Designing a minibinder against a DUF5076 domain-containing protein

The target was a DUF5076 domain-containing protein from Pseudomonadota.

Target sequence: MASPIEHNDQGEESLQALRLILAAWDEGEETGVAPEMMAYAALFTALSDLIDIYGEDAVASLARGLEQRVRHGEFTMMQTRQ

Starting binder: SRRRRMIRAIKLFAFQTEAQVLLQGQARGLPELAEEVVEEVREEADEAIEEYLRVSARGLGDEEEEEAEEAILQSLARKFGALLARVN

Co-folded model of the target and the binder:
């Protein structure tokens, strides 16, 4: 189904979600919320929502892959905001 | 730092897209296609970081850099949207 129907809406929606998350972290920093508290809350919410959509098996498979990505430094920015 | 924040934003956007590709690919029974698309997402993110670093290295005009940052993210949104459609 190589429809001319554009799926750029998913890309734009993903960008909107990105901006909302970054703005929330900026607001937490400005108001003194510890960044790890934002991270704990986000992690539970993300896992719960993805499980509702895709099921536990799919999300567990994604999670299983994350260990090596963490150990390879994919999420390490080499500088901290502290 | 503005540079660190922009690189983090690009990497976050790529992670969002990769996760969605992997989950949708599994849901559609297309894990091999999803892995191929993930590699394309990573390539596009790397290219976007390189382009940002070139713009940042010119270092003049905060307004011009901000415009370039926005253009980079919007270009990624279009490219990632097209890549997501391949596993949808």
């Amino acid at each position: 189904m190589a429809s001319p129907i554009e799926h750029n809406d998913q890309g734009e929606e993903s960008l909107q979600a990105l901006r909302l998350i970054l703005a929330a972290w900026d607001e937490g920093e400005e108001t003194g919320v510890a960044p790890e508290m934002m991270a704990y809350a986000a992690l539970f919410t993300a896992l719960s929502d993805l499980i509702d959509i895709y099921g536990e098996d799919a999300v567990a498979s994604l999670a299983r892959g994350l260990e090596q990505r963490v150990r390879h430094g994919e999420f390490t920015m080499m500088q901290t905001r502290q | 730092s503005r540079r660190r924040r922009m690189i983090r934003a690009i990497k976050l956007f790529a992670f969002q897209t990769e996760a969605q590709v992997l989950l949708q690919g599994q849901a559609r029974g297309l894990p091999e296609l999803a892995e191929e698309v993930v590699e394309e997402v990573r390539e596009e993110a790397d290219e976007a970081i390189e382009e940002y670093l070139r713009v940042s290295a010119r270092g003049l005009g905060d307004e011009e850099e901000e415009e370039a940052e926005e253009a980079i993210l919007q270009s990624l949104a279009r490219k990632f949207g097209a890549l997501l459609a391949r596993v949808n």

All structures and changes in binding described here were predicted by a model, and none was measured.

1. The first mutant was K11R/L23M/E70L. Binder K11 had rested on target M77, L23 lay against target L50, Y54, A58 and L62, and E70 formed a salt bridge with target R19. Predicted binding was far weaker than for the starting design, and no reliable complex emerged. Removing the ion pair or reshaping the hydrophobic contact could have been responsible, but the substitutions could not be separated.

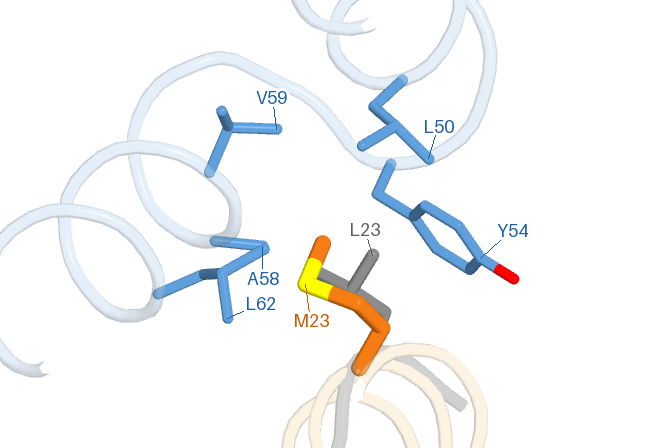
L23M beside target L50, Y54, A58, V59 and L62, with the old side chain gray, the new one orange and target residues blue. These views use one predicted model apiece and draw its polar contacts as dashes; some don't hold up in repeat predictions, and the text doesn't count them.

2. L23Y alone put an aromatic ring in place of the leucine touching target L50, Y54, A58 and L62. It was a much poorer predicted binder and could not be placed with confidence. The site probably had too little room for tyrosine.

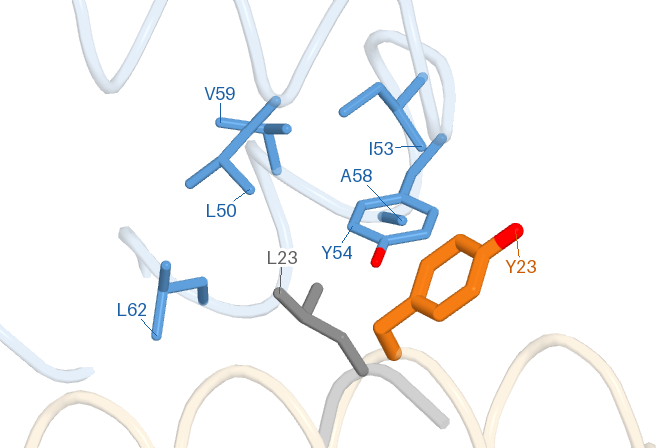
L23Y with target L50, I53, Y54, A58, V59 and L62.

3. F13Y added a hydroxyl to the binder ring lying on target S14, L15 and L18. Predicted binding weakened. Tyrosine kept all three contacts and added a hydrogen bond to the backbone of target G11, which perhaps did not repay the cost of taking the hydroxyl out of water.

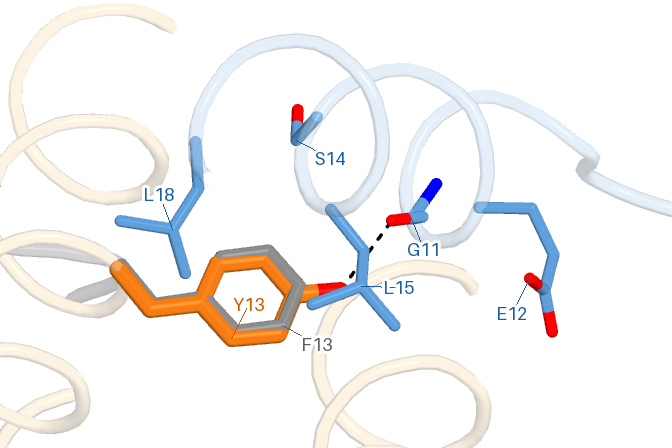
F13Y with target G11, E12, S14, L15 and L18.

4. R5I/L12W/L22V changed three residues in the binder's first helix. R5 had paired with target D26, L12 sat on target L18 and L22, and the binder's own L22 grazed target L62 and R69. The mutant was a far poorer predicted binder, with no dependable binding geometry. Crowding by tryptophan was one possible cause, though neither of the other substitutions could be excluded.

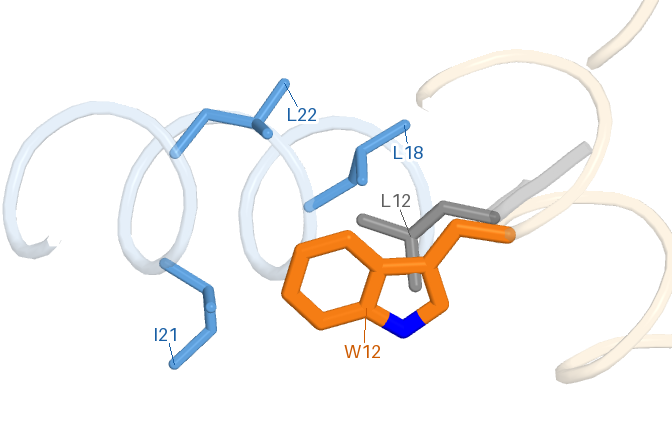
L12W with target L18, I21 and L22.

5. F15W enlarged the binder ring that contacted target L66, R69 and F75. Predicted binding was stronger, and this became the best design so far. Tryptophan lay against target E74 and F75 and hydrogen-bonded to E74, so the gain plausibly came from an indole offering both a broad face and an NH donor. It came despite the loss of three binder contacts: R5 with target D26, I7 with target M77, and L12 with target L22.

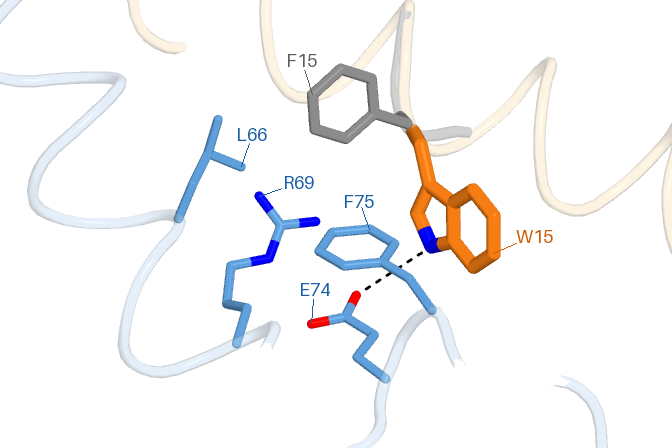
F15W with target L66, R69, E74 and F75.

6. L23N, made on the F15W design, brought a polar amide to the leucine's place among target L50, Y54, A58 and L62. Predicted binding fell sharply, and the model found no convincing arrangement of the chains. Asparagine is close to leucine in size, so together with L23Y this suggested that the site needed both the right bulk and a nonpolar surface.

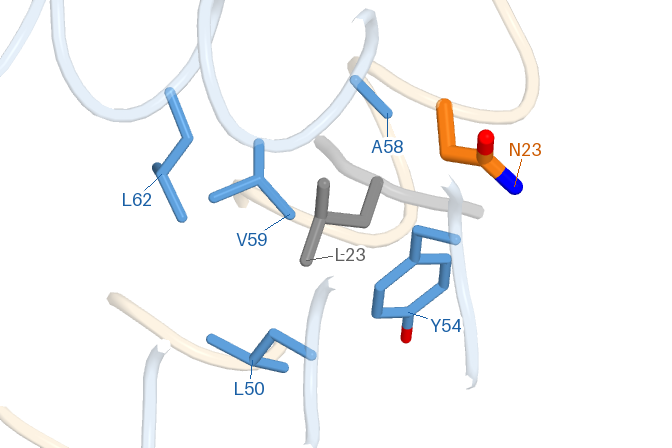
L23N with target L50, Y54, A58, V59 and L62.

7. A9Q lengthened a binder alanine that only brushed target L18 and L22. Predicted binding was essentially unchanged, and the F15W design stayed in place. Glutamine did settle against target L22, but that extra contact apparently counted for little.

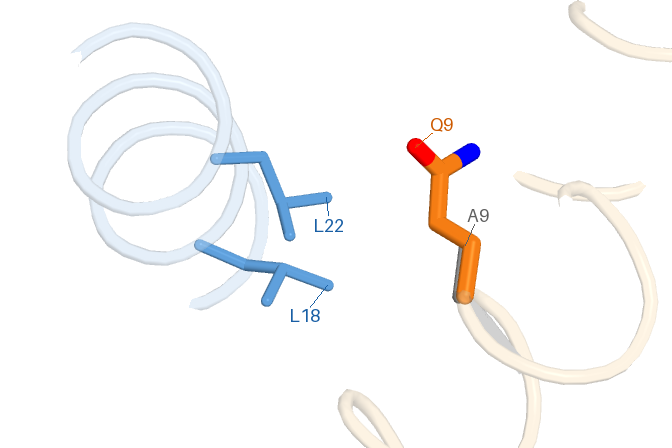
A9Q with target L18 and L22.

8. Q20R/Q24M/Q26M replaced three binder glutamines. Q20 had hydrogen-bonded to target Q10, Q24 lightly touched target Q10 and Y54, and Q26 leaned on target A58. The result was a much poorer predicted binder. M26 contacted target A58 and S61, but R20 only skimmed target Q10 and S14, and M24 target Y54. Binder W15 also lost its hold on target E74, as did R8 on target M77, suggesting a wider disturbance that could not be assigned to one substitution.

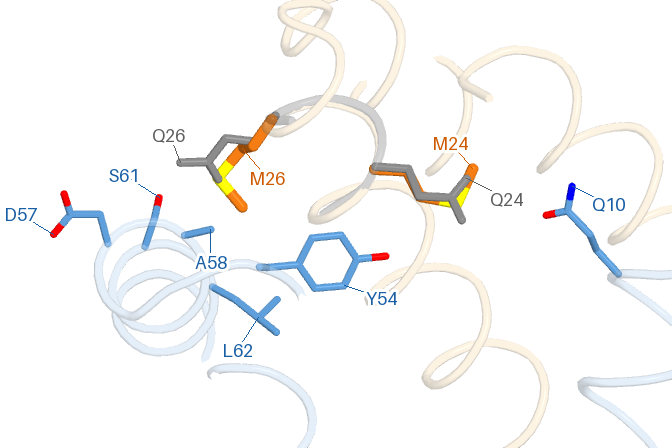
Q26M and Q24M with target Q10, Y54, D57, A58, S61 and L62.

9. G81S added a side chain in the binder's third helix, where glycine just met target N8 and G11. Predicted binding was far weaker, and the binder's position became uncertain. So slight a contact did not explain the drop, though the absence of a side chain may have let the two backbones approach closely.

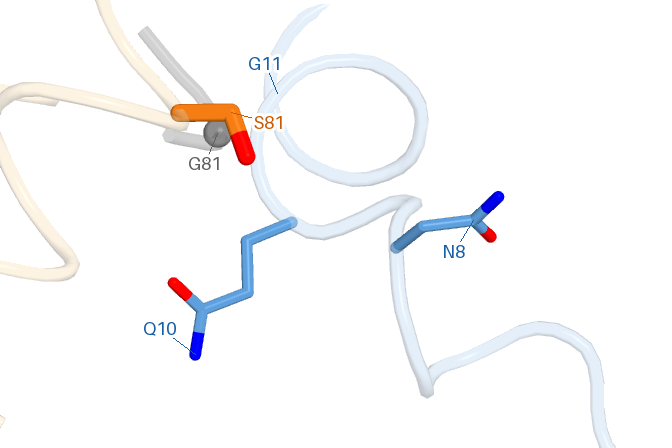
G81S with target N8, Q10 and G11.

10. R4E/A9Q/Q24R altered three marginal contacts: binder R4 with target M78, A9 with target L18 and L22, and Q24 with target Q10 and Y54. This was a better predicted binder, and all three substitutions were carried forward with F15W. E4 made no lasting contact, Q9 lay on target L22, and R24 hydrogen-bonded to target Q10. Binder Q20 gave up its bond to target Q10 while N88 gained one, and Q26 bonded to target S61. Since A9Q alone had been neutral, the gain probably involved R4E, Q24R or the combination, perhaps through the rearranged hydrogen bonds.

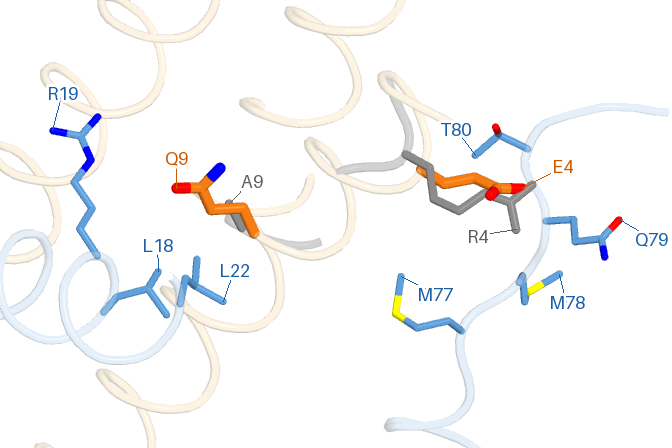
A9Q and R4E with target L18, R19, L22, M77, M78, Q79 and T80.

11. T17V exchanged a hydroxyl for a methyl on a binder residue with no consistent target contact. Predicted binding strengthened, making this the best design so far. Valine only grazed target S14, and binder A77 lost contact with target G11, so the contacts did not account for the gain. A more nonpolar side chain may have helped the binder's own packing.

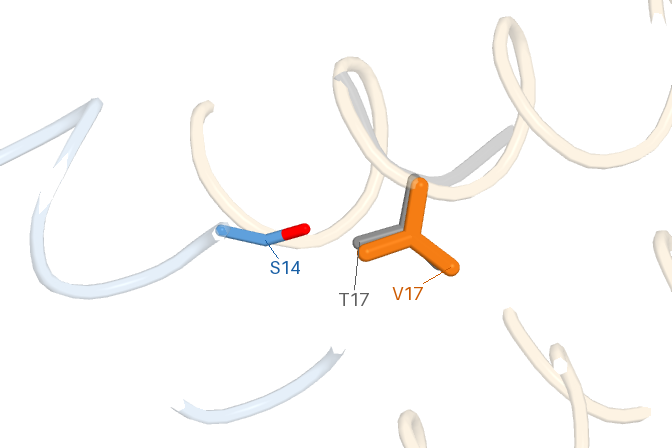
T17V with target S14.

12. W15H shrank the binder ring that lay on target E74 and F75 and hydrogen-bonded to E74. The mutant was a poorer predicted binder. Histidine still touched both residues but lost the hydrogen bond, and a new salt bridge from binder R42 to target E74 did not compensate. As with phenylalanine, the smaller ring seemed to lack the indole's combination of surface and a well-placed donor.

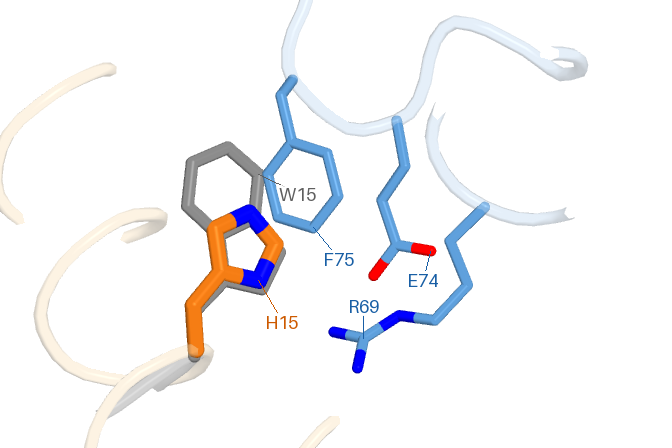
W15H with target R69, E74 and F75.

13. E18Y replaced a binder glutamate that formed a salt bridge with target R69 but also sat near the like-charged target E74. Predicted binding was much weaker. Tyrosine made only a glancing contact with target E74, and binder W15 lost its hydrogen bond there. The ion pair was probably worth more than any relief from repulsion, and it may have helped position W15.

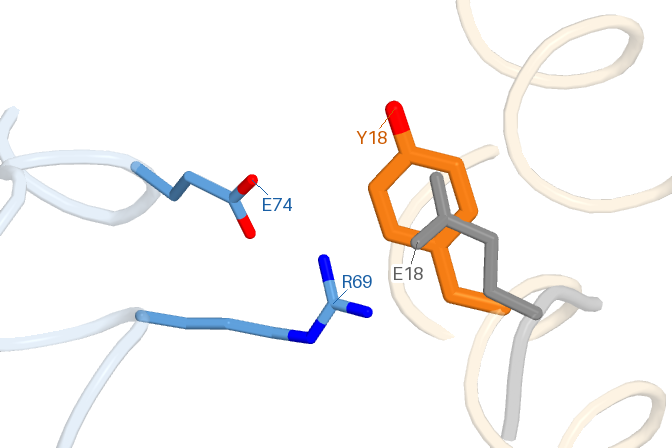
E18Y with target R69 and E74.

14. In E18P/A77R/A85S, the residues replaced were the partner of target R69, an alanine resting on target E12 and L15, and an alanine by then clear of the target. This was a far poorer predicted binder. R77 formed salt bridges with target D9 and E12 and lay against G11, E12 and L15, while P18 and S85 made no persistent contacts. The bond from binder W15 to target E74 vanished again. Losing E18 and putting proline in a helix was the likeliest cause, although the other substitutions were not tested alone.

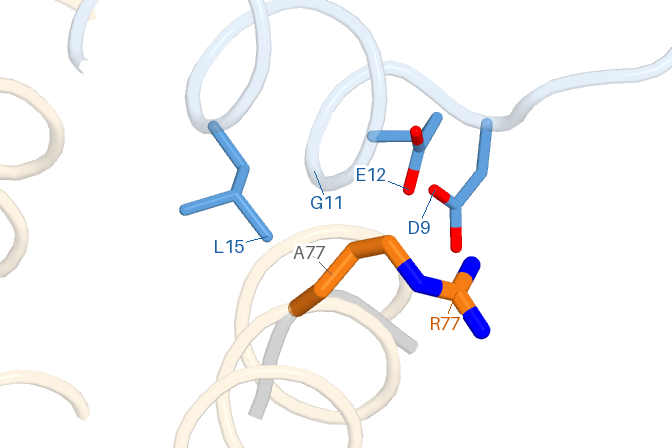
A77R with target D9, G11, E12 and L15.

15. Q74F changed a binder glutamine in slight contact with target E12, L15 and R19. Predicted binding stayed about the same, and the substitution was not kept. Phenylalanine rested on target E12, and binder R42 paired with target E74. An acidic neighbor probably offered the ring little hydrophobic benefit.

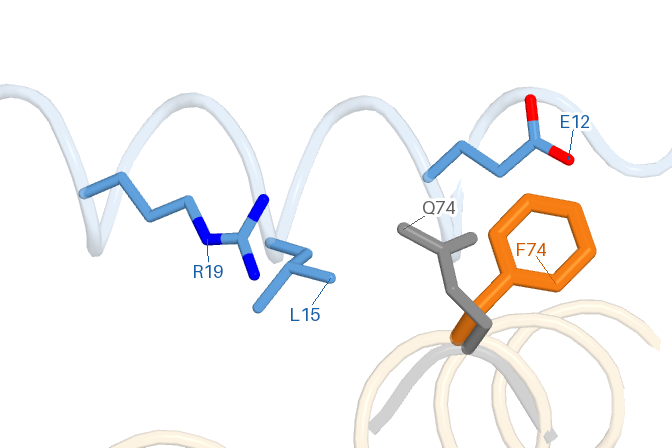
Q74F with target E12, L15 and R19.

16. Q16L replaced the binder glutamine that lay against target S14 and hydrogen-bonded to its backbone. Predicted binding was weaker. Leucine kept the packing but could not make the bond, and binder A19 lost contact with target L62. The amide had likely helped hold the first helix in register.

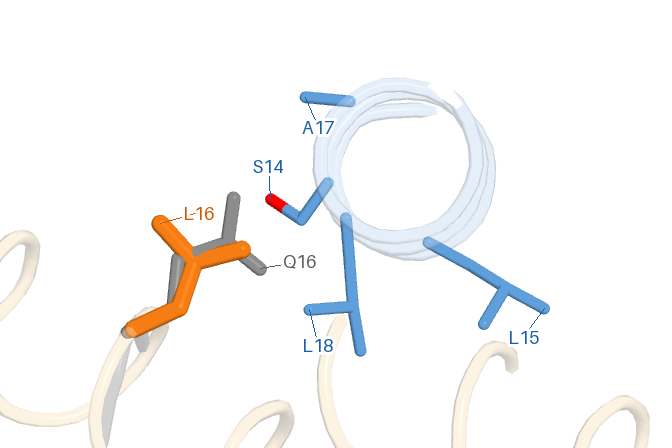
Q16L with target S14, L15, A17 and L18.

The best design overall was the mutant from trial 11, carrying R4E/A9Q/F15W/T17V/Q24R. It was a far better predicted binder than the starting design, and its interface was modelled with confidence.

Final binder: SRRERMIRQIKLFAWQVEAQVLLRGQARGLPELAEEVVEEVREEADEAIEEYLRVSARGLGDEEEEEAEEAILQSLARKFGALLARVN

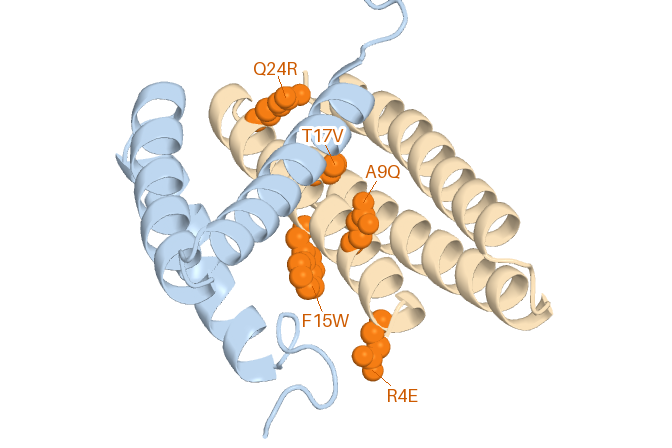
The final complex, with the target pale blue, the binder pale orange and the side chains that differ from the start shown as orange spheres.

The predictions favored a binder whose first helix carried most of the interface. Its main nonpolar contacts were leucine at 23, fitted against target L50, Y54, A58, V59 and L62, and phenylalanine at 13, on target S14, L15 and L18. They also favored tryptophan at 15 for target E74 and F75, glutamate at 18 for target R69, and glutamine at 16 for the backbone of target S14. Valine at 17 and glycine at 81 were preferred for less clear reasons. Binder R24 at target Q10 and Y54, L12 at target L18, and E70 at target R19 were part of the final interface, but were never tested singly.

The changes to avoid, by these predictions, were a bulky or polar residue at binder position 23, a hydroxyl on the ring at 13, a smaller ring at 15, loss of the acid at 18 or the amide at 16, and even a side chain as small as serine at 81. Extra contact at positions 9 and 74 did little for predicted binding on its own.